Mutating a nanobody against ANL27

A leucine sat in a loop at the heart of this binding site, with one arginine next in the chain and two more on a nearby helix. The site belonged to ANL27, from Synechococcus elongatus, and the binder facing it was a 112-residue nanobody. Every structure and outcome here was a computed prediction, not a measurement.

Target sequence: MTAREFLRDVRQFFPNAGLRNASPQKHAAYCAEHETFICYNLETQCWLIETAFDYIFENELTQAVSQMSTARRPRTLATV

Starting nanobody: EVQLVESGGGLVQAGGSLRLSCVASGIDIDEEIMAWYRQPPGNERDWVATIEGDLTFYADSVKGRFTVSRDNAKNTLYLQMNSLEPEDTATYYCWDYDKKIWGQGTLVTVSS

Predicted starting complex, target first:
């Protein structure tokens, strides 16, 4: 997964997310609008979503988003 | 081989300006998502700014003072730093998000 692919996928839920805190092992983004940190681990192929109320690991981004607290969850999936 | 080389750091008084450069080789910077990070003395690297095509993003601490840009003909990423403060003192690095490559860094020291 490239950084462009990661960011495209993230932006379906968090349109204003930008890349953050990159390391060789992961892609990461932050969306200030939802106060949400989103990470994809390139070695384990797992997603992490972290907010003040959430710390969620899942194999699929859609599944991780579905587990977020209501106050932080984005609205419906946006199509690009 | 992919290389990023930063330059333009130095000593400047508070309120002053500097422009940093990051010359890339082995990649086309126009096709990359690039960023500036900085590492203050004794601290971890902090995100400063990202450029993605025509889009730019900034850390809250630098908004309105710093501008990231690029010159595709020179394959060079720039960081224009205005209204510098002592808290901006750090080693500044450019970063390629896809290639996972850092430059060597350029030191900026802002004196009061």
């Amino acid at each position: 997964m490239t950084a462009r692919e990661f960011l495209r996928d993230v932006r379906q839920f968090f349109p204003n997310a930008g890349l953050r805190n990159a390391s060789p092992q992961k892609h990461a983004a932050y969306c200030a609008e939802h106060e949400t940190f989103i990470c994809y681990n390139l070695e384990t192929q797992c997603w992490l979503i972290e907010t003040a109320f959430d710390y969620i690991f899942e194999n699929e981004l859609t599944q991780a988003v579905s587990q977020m607290s209501t106050a932080r969850r984005p609205r419906t999936l946006a199509t690009v | 081989e992919v290389q990023l080389v930063e330059s333009g750091g130095g000593l400047v008084q508070a309120g002053g300006s500097l422009r940093l450069s990051c010359v890339a080789s082995g990649i086309d910077i126009d096709e990359e998502i690039m960023a500036w990070y900085r590492q203050p003395p004794g601290n971890e690297r902090d995100w400063v700014a990202t450029i993605e095509g025509d889009l730019t993003f900034y850390a809250d601490s630098v908004k309105g003072r710093f501008t990231v840009s690029r010159d595709n003909a020179k394959n060079t990423l720039y960081l224009q730093m205005n209204s510098l403060e002592p808290e901006d003192t750090a080693t500044y690095y450019c970063w390629d998000y896809d290639k996972k490559i850092w430059g060597q860094g350029t030191l900026v020291t802002v004196s009061s």

Numbering ran sequentially along each chain, with no antibody scheme. In the starting model, the binder's Ile33 and Tyr97 lay against target Leu19, while its Tyr37, Trp47 and Trp95 covered target Arg20 through Ala22. Along the helix, binder Asp98, Glu31 and Glu52 met target Ala3, Arg4 and Arg11, respectively. Each trial began from the best design so far.

Trial 1 checked W95Y+Y97I in silico, and it looked like a large downgrade in predicted binding. In the binder's CDR3, Trp95 had rested on target Ala22, while Tyr97 had leaned on target Leu19 and hydrogen-bonded to its backbone. With both side chains smaller, the nanobody could not be placed reliably, and neither mutation could be blamed alone.

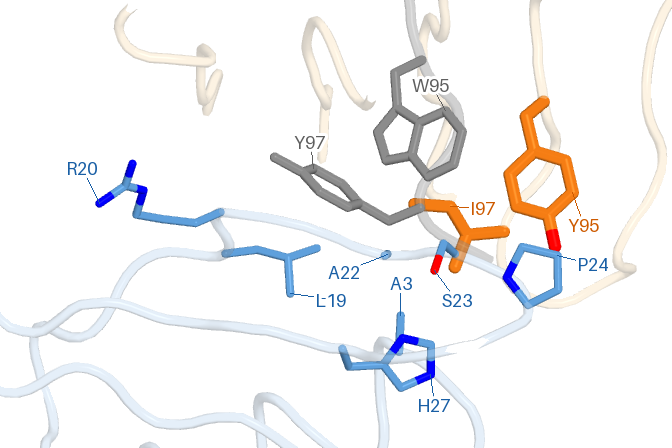
W95Y+Y97I near target Leu19 and Ala22, with old side chains gray, new ones orange and target residues blue. Dashes in these pictures mark polar contacts in a single prediction; a bond that most other predictions lack is treated as absent in the text.

Trial 2 put E52P on the binder, and predicted affinity fell far below that of the best design so far. Glu52, in CDR2, had formed a salt bridge with target Arg11. Proline has no charge and restricts the backbone, and either could explain why no convincing complex emerged.

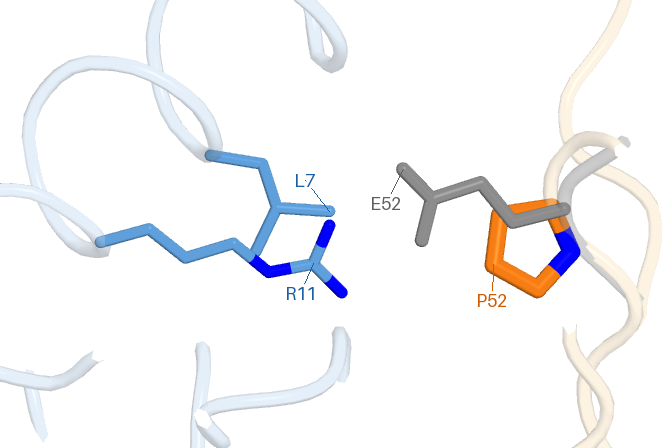
E52P laid onto the earlier design's pose, beside target Leu7 and Arg11.

In trial 3, Y97V was predicted to lower affinity sharply. Valine kept this CDR3 position hydrophobic, but lacked the reach and hydroxyl that tyrosine had offered target Leu19. The binder's placement became uncertain, suggesting that a small greasy group was not enough.

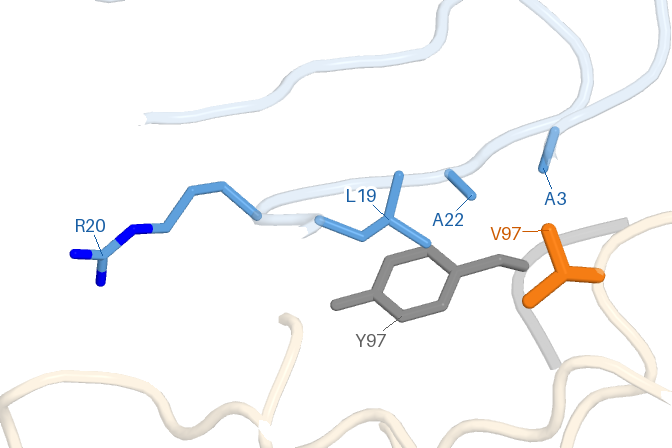
Y97V with target Ala3, Leu19, Arg20 and Ala22.

The Y97Q mutation in trial 4 badly hurt modelled binding. Glutamine can form hydrogen bonds, but has no broad ring to lay against target Leu19, and the model found no dependable arrangement. Polarity alone apparently could not replace tyrosine either.

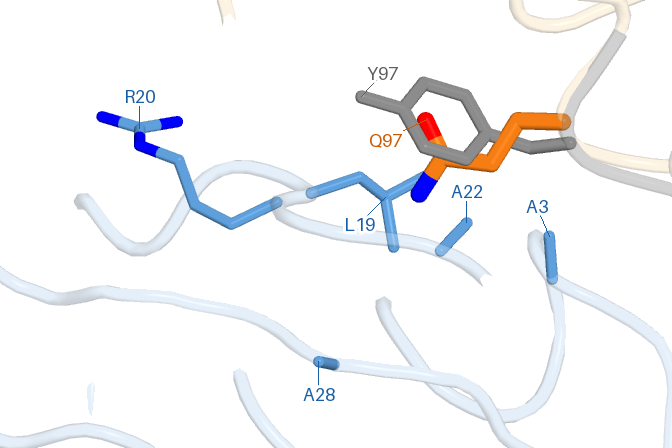
Y97Q laid onto the earlier design's pose, near target Ala3, Leu19 and Arg20.

Trial 5 checked F57Y+Y97V, which looked like a predicted downgrade. It added a hydroxyl to CDR2's Phe57, which had only grazed target Arg11, and again took the ring away from target Leu19. The setback was milder than with Y97V alone, but without a trustworthy pose, contacts could not say why.

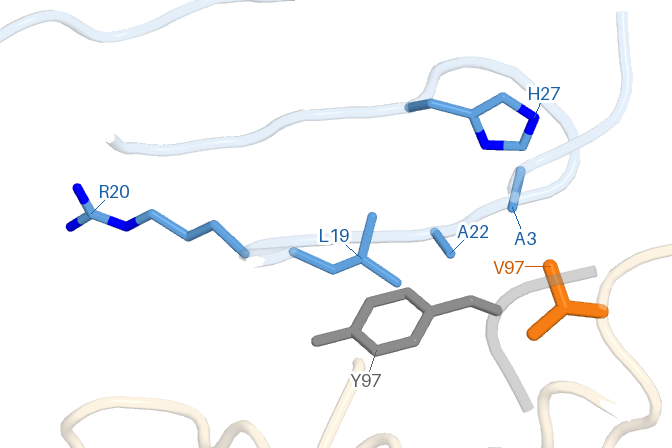
The Y97V part of the pair, with target Ala3, Leu19 and Arg20.

Trial 6 put K100E on the binder, and predicted affinity increased. Lys100, in CDR3, had touched target Ser23 and Pro24 and hydrogen-bonded to His27 and the backbones of Ser23 and Lys26. Glutamate merely brushed His27. Elsewhere, binder Thr50 gained a hydrogen bond to the target's Leu19 backbone, while binder Tyr97 lost its own and settled against target Ala3. Removing a positive charge near this basic surface may have outweighed the lost contacts. K100E was carried forward.

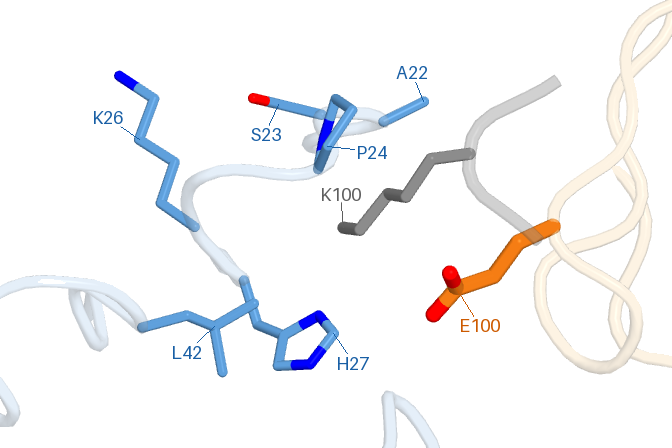
K100E with target Ser23, Pro24, Lys26 and His27.

In trial 7, T50I was computed to lower affinity greatly. Isoleucine replaced a small hydroxyl-bearing side chain in CDR2 with a bulkier hydrocarbon, probably sacrificing the newly gained bond to the target's Leu19 backbone. The nanobody no longer had a well-defined position.

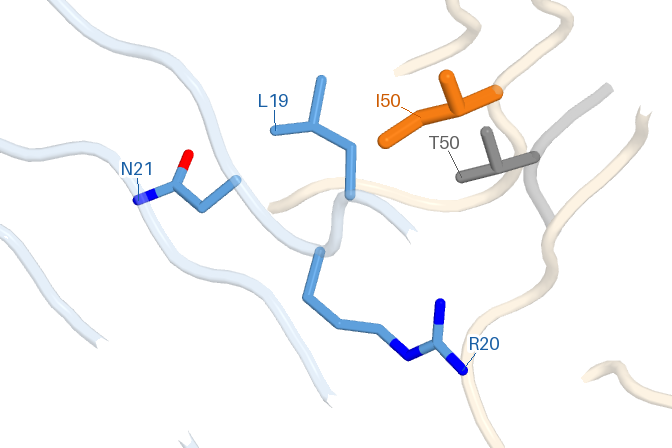
T50I with target Leu19, Arg20 and Asn21.

The E52Y+E100F pair in trial 8 severely hurt predicted binding. Aromatic rings replaced two binder acids, one paired with target Arg11 and the other skimming target His27, and no reliable complex resulted. Losing the salt bridge was a plausible cause, though the two mutations were not separated.

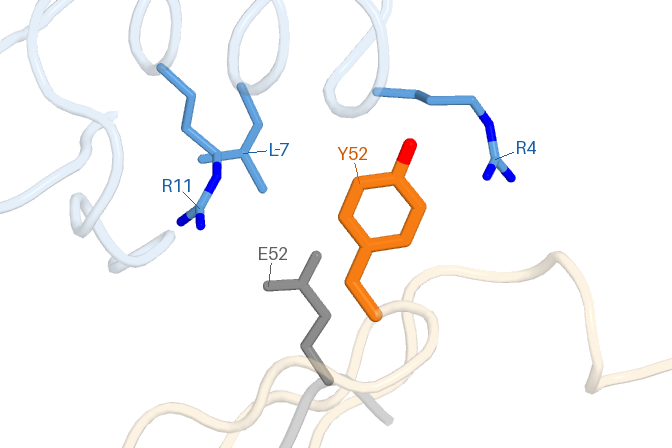
The E52Y part of the pair, with target Arg4, Leu7 and Arg11.

Trial 9 checked L55R, and it looked like an upgrade in predicted binding. Leu55, in CDR2, had made no lasting contact, whereas the longer arginine hydrogen-bonded to the backbone of target Pro15. It also brought a positive charge close to target Arg11, a cost the new bond seemingly repaid. L55R joined K100E in the best design so far.

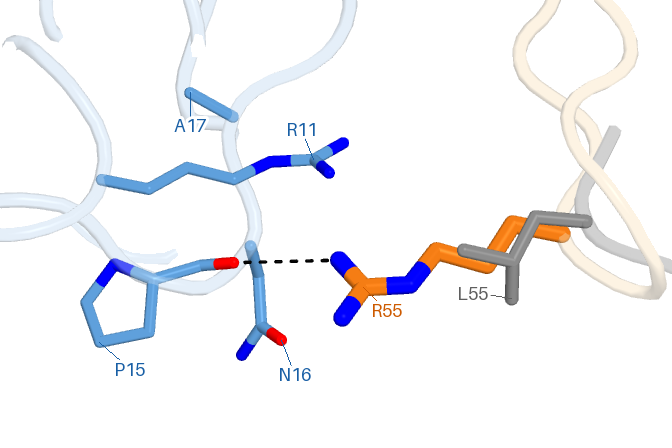
L55R with target Arg11, Pro15, Asn16 and Ala17.

Trial 10 introduced D98T, and predicted affinity dropped steeply. By this stage, Asp98 in CDR3 lay against target Arg4 and formed a salt bridge with it. Threonine is similar in size but neutral, so the missing charge probably explained why the binder's placement became doubtful.

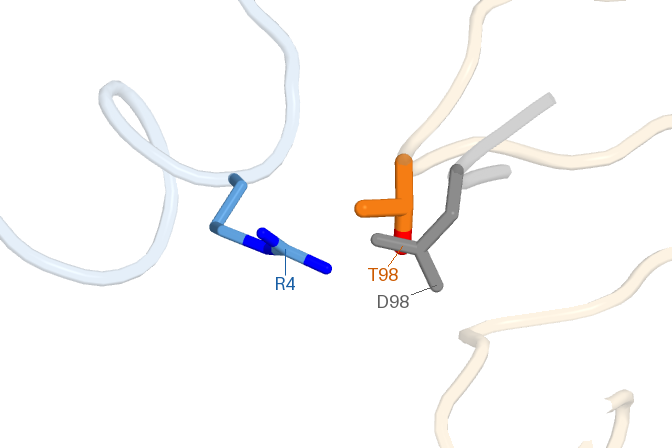
D98T with target Arg4.

In trial 11, R55L+E100Y was predicted to lower affinity. Restoring the binder's leucine gave up the bond to target Pro15. The new Tyr100 touched target Thr2 and hydrogen-bonded to the Ala3 backbone, but binder Tyr97 lost the packing and backbone bond it had by then acquired with target Asn21. Because the pair also undid an earlier gain, the effect of Tyr100 itself remained unclear.

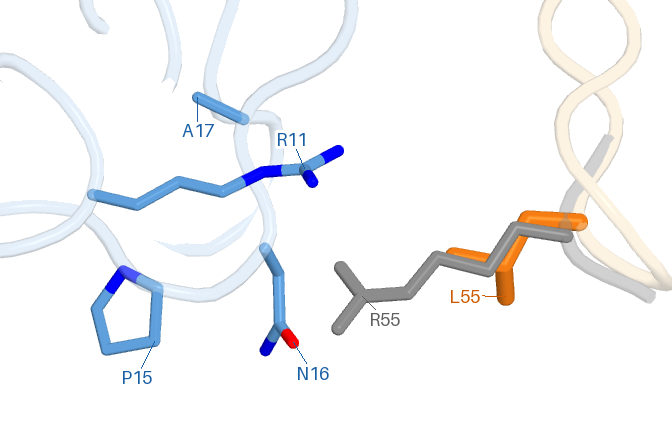
The R55L part of the pair, with target Arg11, Pro15, Asn16 and Ala17.

The Y97Q mutation, repeated in trial 12, hurt modelled binding badly. In the best design so far, binder Tyr97 nestled against target Ala3, Leu19 and Asn21 and hydrogen-bonded to the backbones of Arg20 and Asn21. Glutamine yielded no credible pose, perhaps because a flexible amide could not fill the space between helix and loop as the ring had.

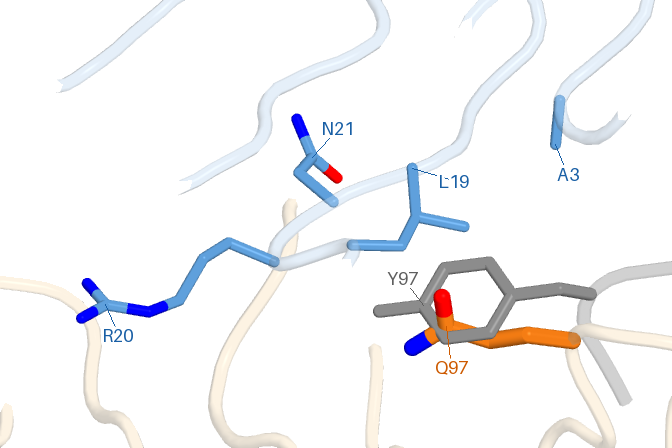
Y97Q with target Ala3, Leu19, Arg20 and Asn21.

Trial 13 checked T50I again, and it looked like a large predicted downgrade. Binder Thr50 had still been bonded to the target's Leu19 backbone, and isoleucine left the complex unresolved even with binder Arg55 present. A polar backbone group presumably made a poor neighbour for extra hydrocarbon.

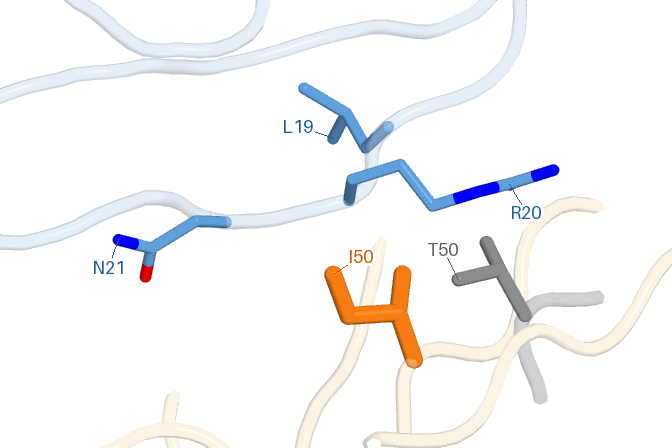
T50I beside target Leu19, Arg20 and Asn21.

Trial 14 put E52V on the binder, and computed affinity decreased sharply. Valine could not pair with target Arg11, and the nanobody's position became unclear. Since valine lacks proline's backbone constraint, the two results together pointed to loss of the acidic side chain as the shared problem.

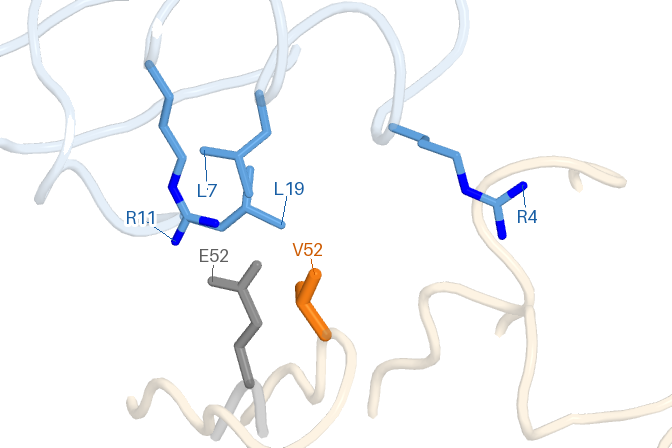
E52V with target Arg4, Leu7, Arg11 and Leu19.

In trial 15, E32D+T56I was predicted to raise affinity. The CDR1 acid at position 32 became shorter but still only brushed target Arg4. CDR2 position 56 became more hydrophobic, with no persistent target contact before or after. Binder Tyr97 even lost its bond to the target's Asn21 backbone, so contacts did not explain the gain. Both mutations were kept, with neither earning separate credit.

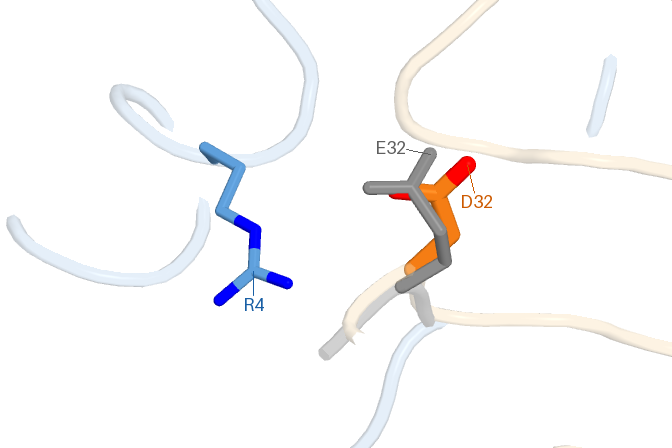
The E32D part of the pair, with target Arg4.

The D98F mutation in trial 16 greatly hurt predicted binding. Phenylalanine still lay against target Arg4, but without the salt bridge. Binder Glu31 and Ile33 also lost their hold on Arg4, and binder Phe57 came away from target Ala17. Together with D98T, this suggested that the arginine needed an opposite charge more than a surface to rest on.

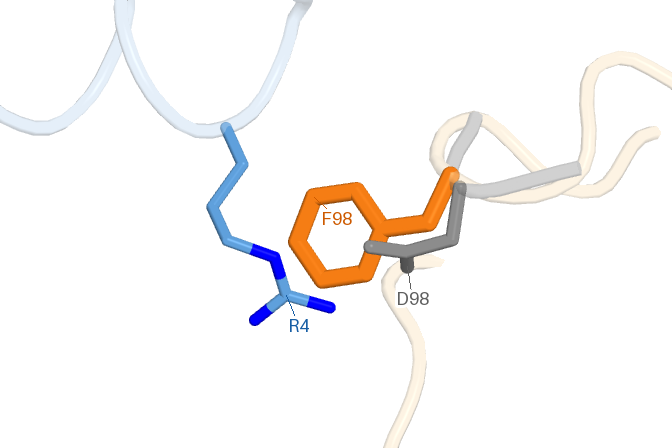
D98F with target Arg4.

The best design overall came from trial 15 and carried E32D+L55R+T56I+K100E. It was predicted to bind far better than the starting nanobody, although confidence in its modelled interface was only moderate.

Final nanobody: EVQLVESGGGLVQAGGSLRLSCVASGIDIDEDIMAWYRQPPGNERDWVATIEGDRIFYADSVKGRFTVSRDNAKNTLYLQMNSLEPEDTATYYCWDYDKEIWGQGTLVTVSS

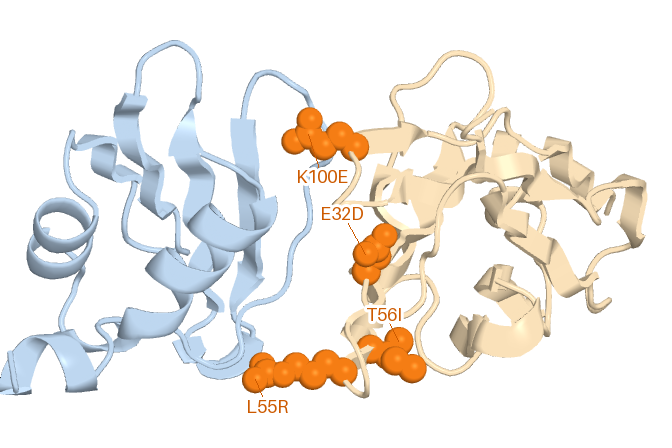
The whole final complex, with the target pale blue, the binder pale orange and the side chains of E32D+L55R+T56I+K100E as orange spheres.

Along the target's helix, the predictions favored binder acids opposite the arginines: Glu52 for Arg11 and Asp98 for Arg4. Toward the loop, they favored the ring of binder Tyr97 against target Ala3 and Leu19, the small polar Thr50 at the Leu19 backbone, and the long Arg55 reaching the Pro15 backbone. Binder Ile33, Tyr37, Trp47, Phe57, Trp95 and Trp102 supplied a largely aromatic surface over target Ala17 through Ala22, though none was tested alone.

At the edge of the interface, the predictions preferred glutamate to lysine at binder position 100, and favored Asp32 and Ile56 as a pair. The mutations to avoid were those that removed the binder's charge at 52 or 98, put hydrophobic bulk at 50, or traded the tyrosine at 97 for a smaller, nonaromatic side chain.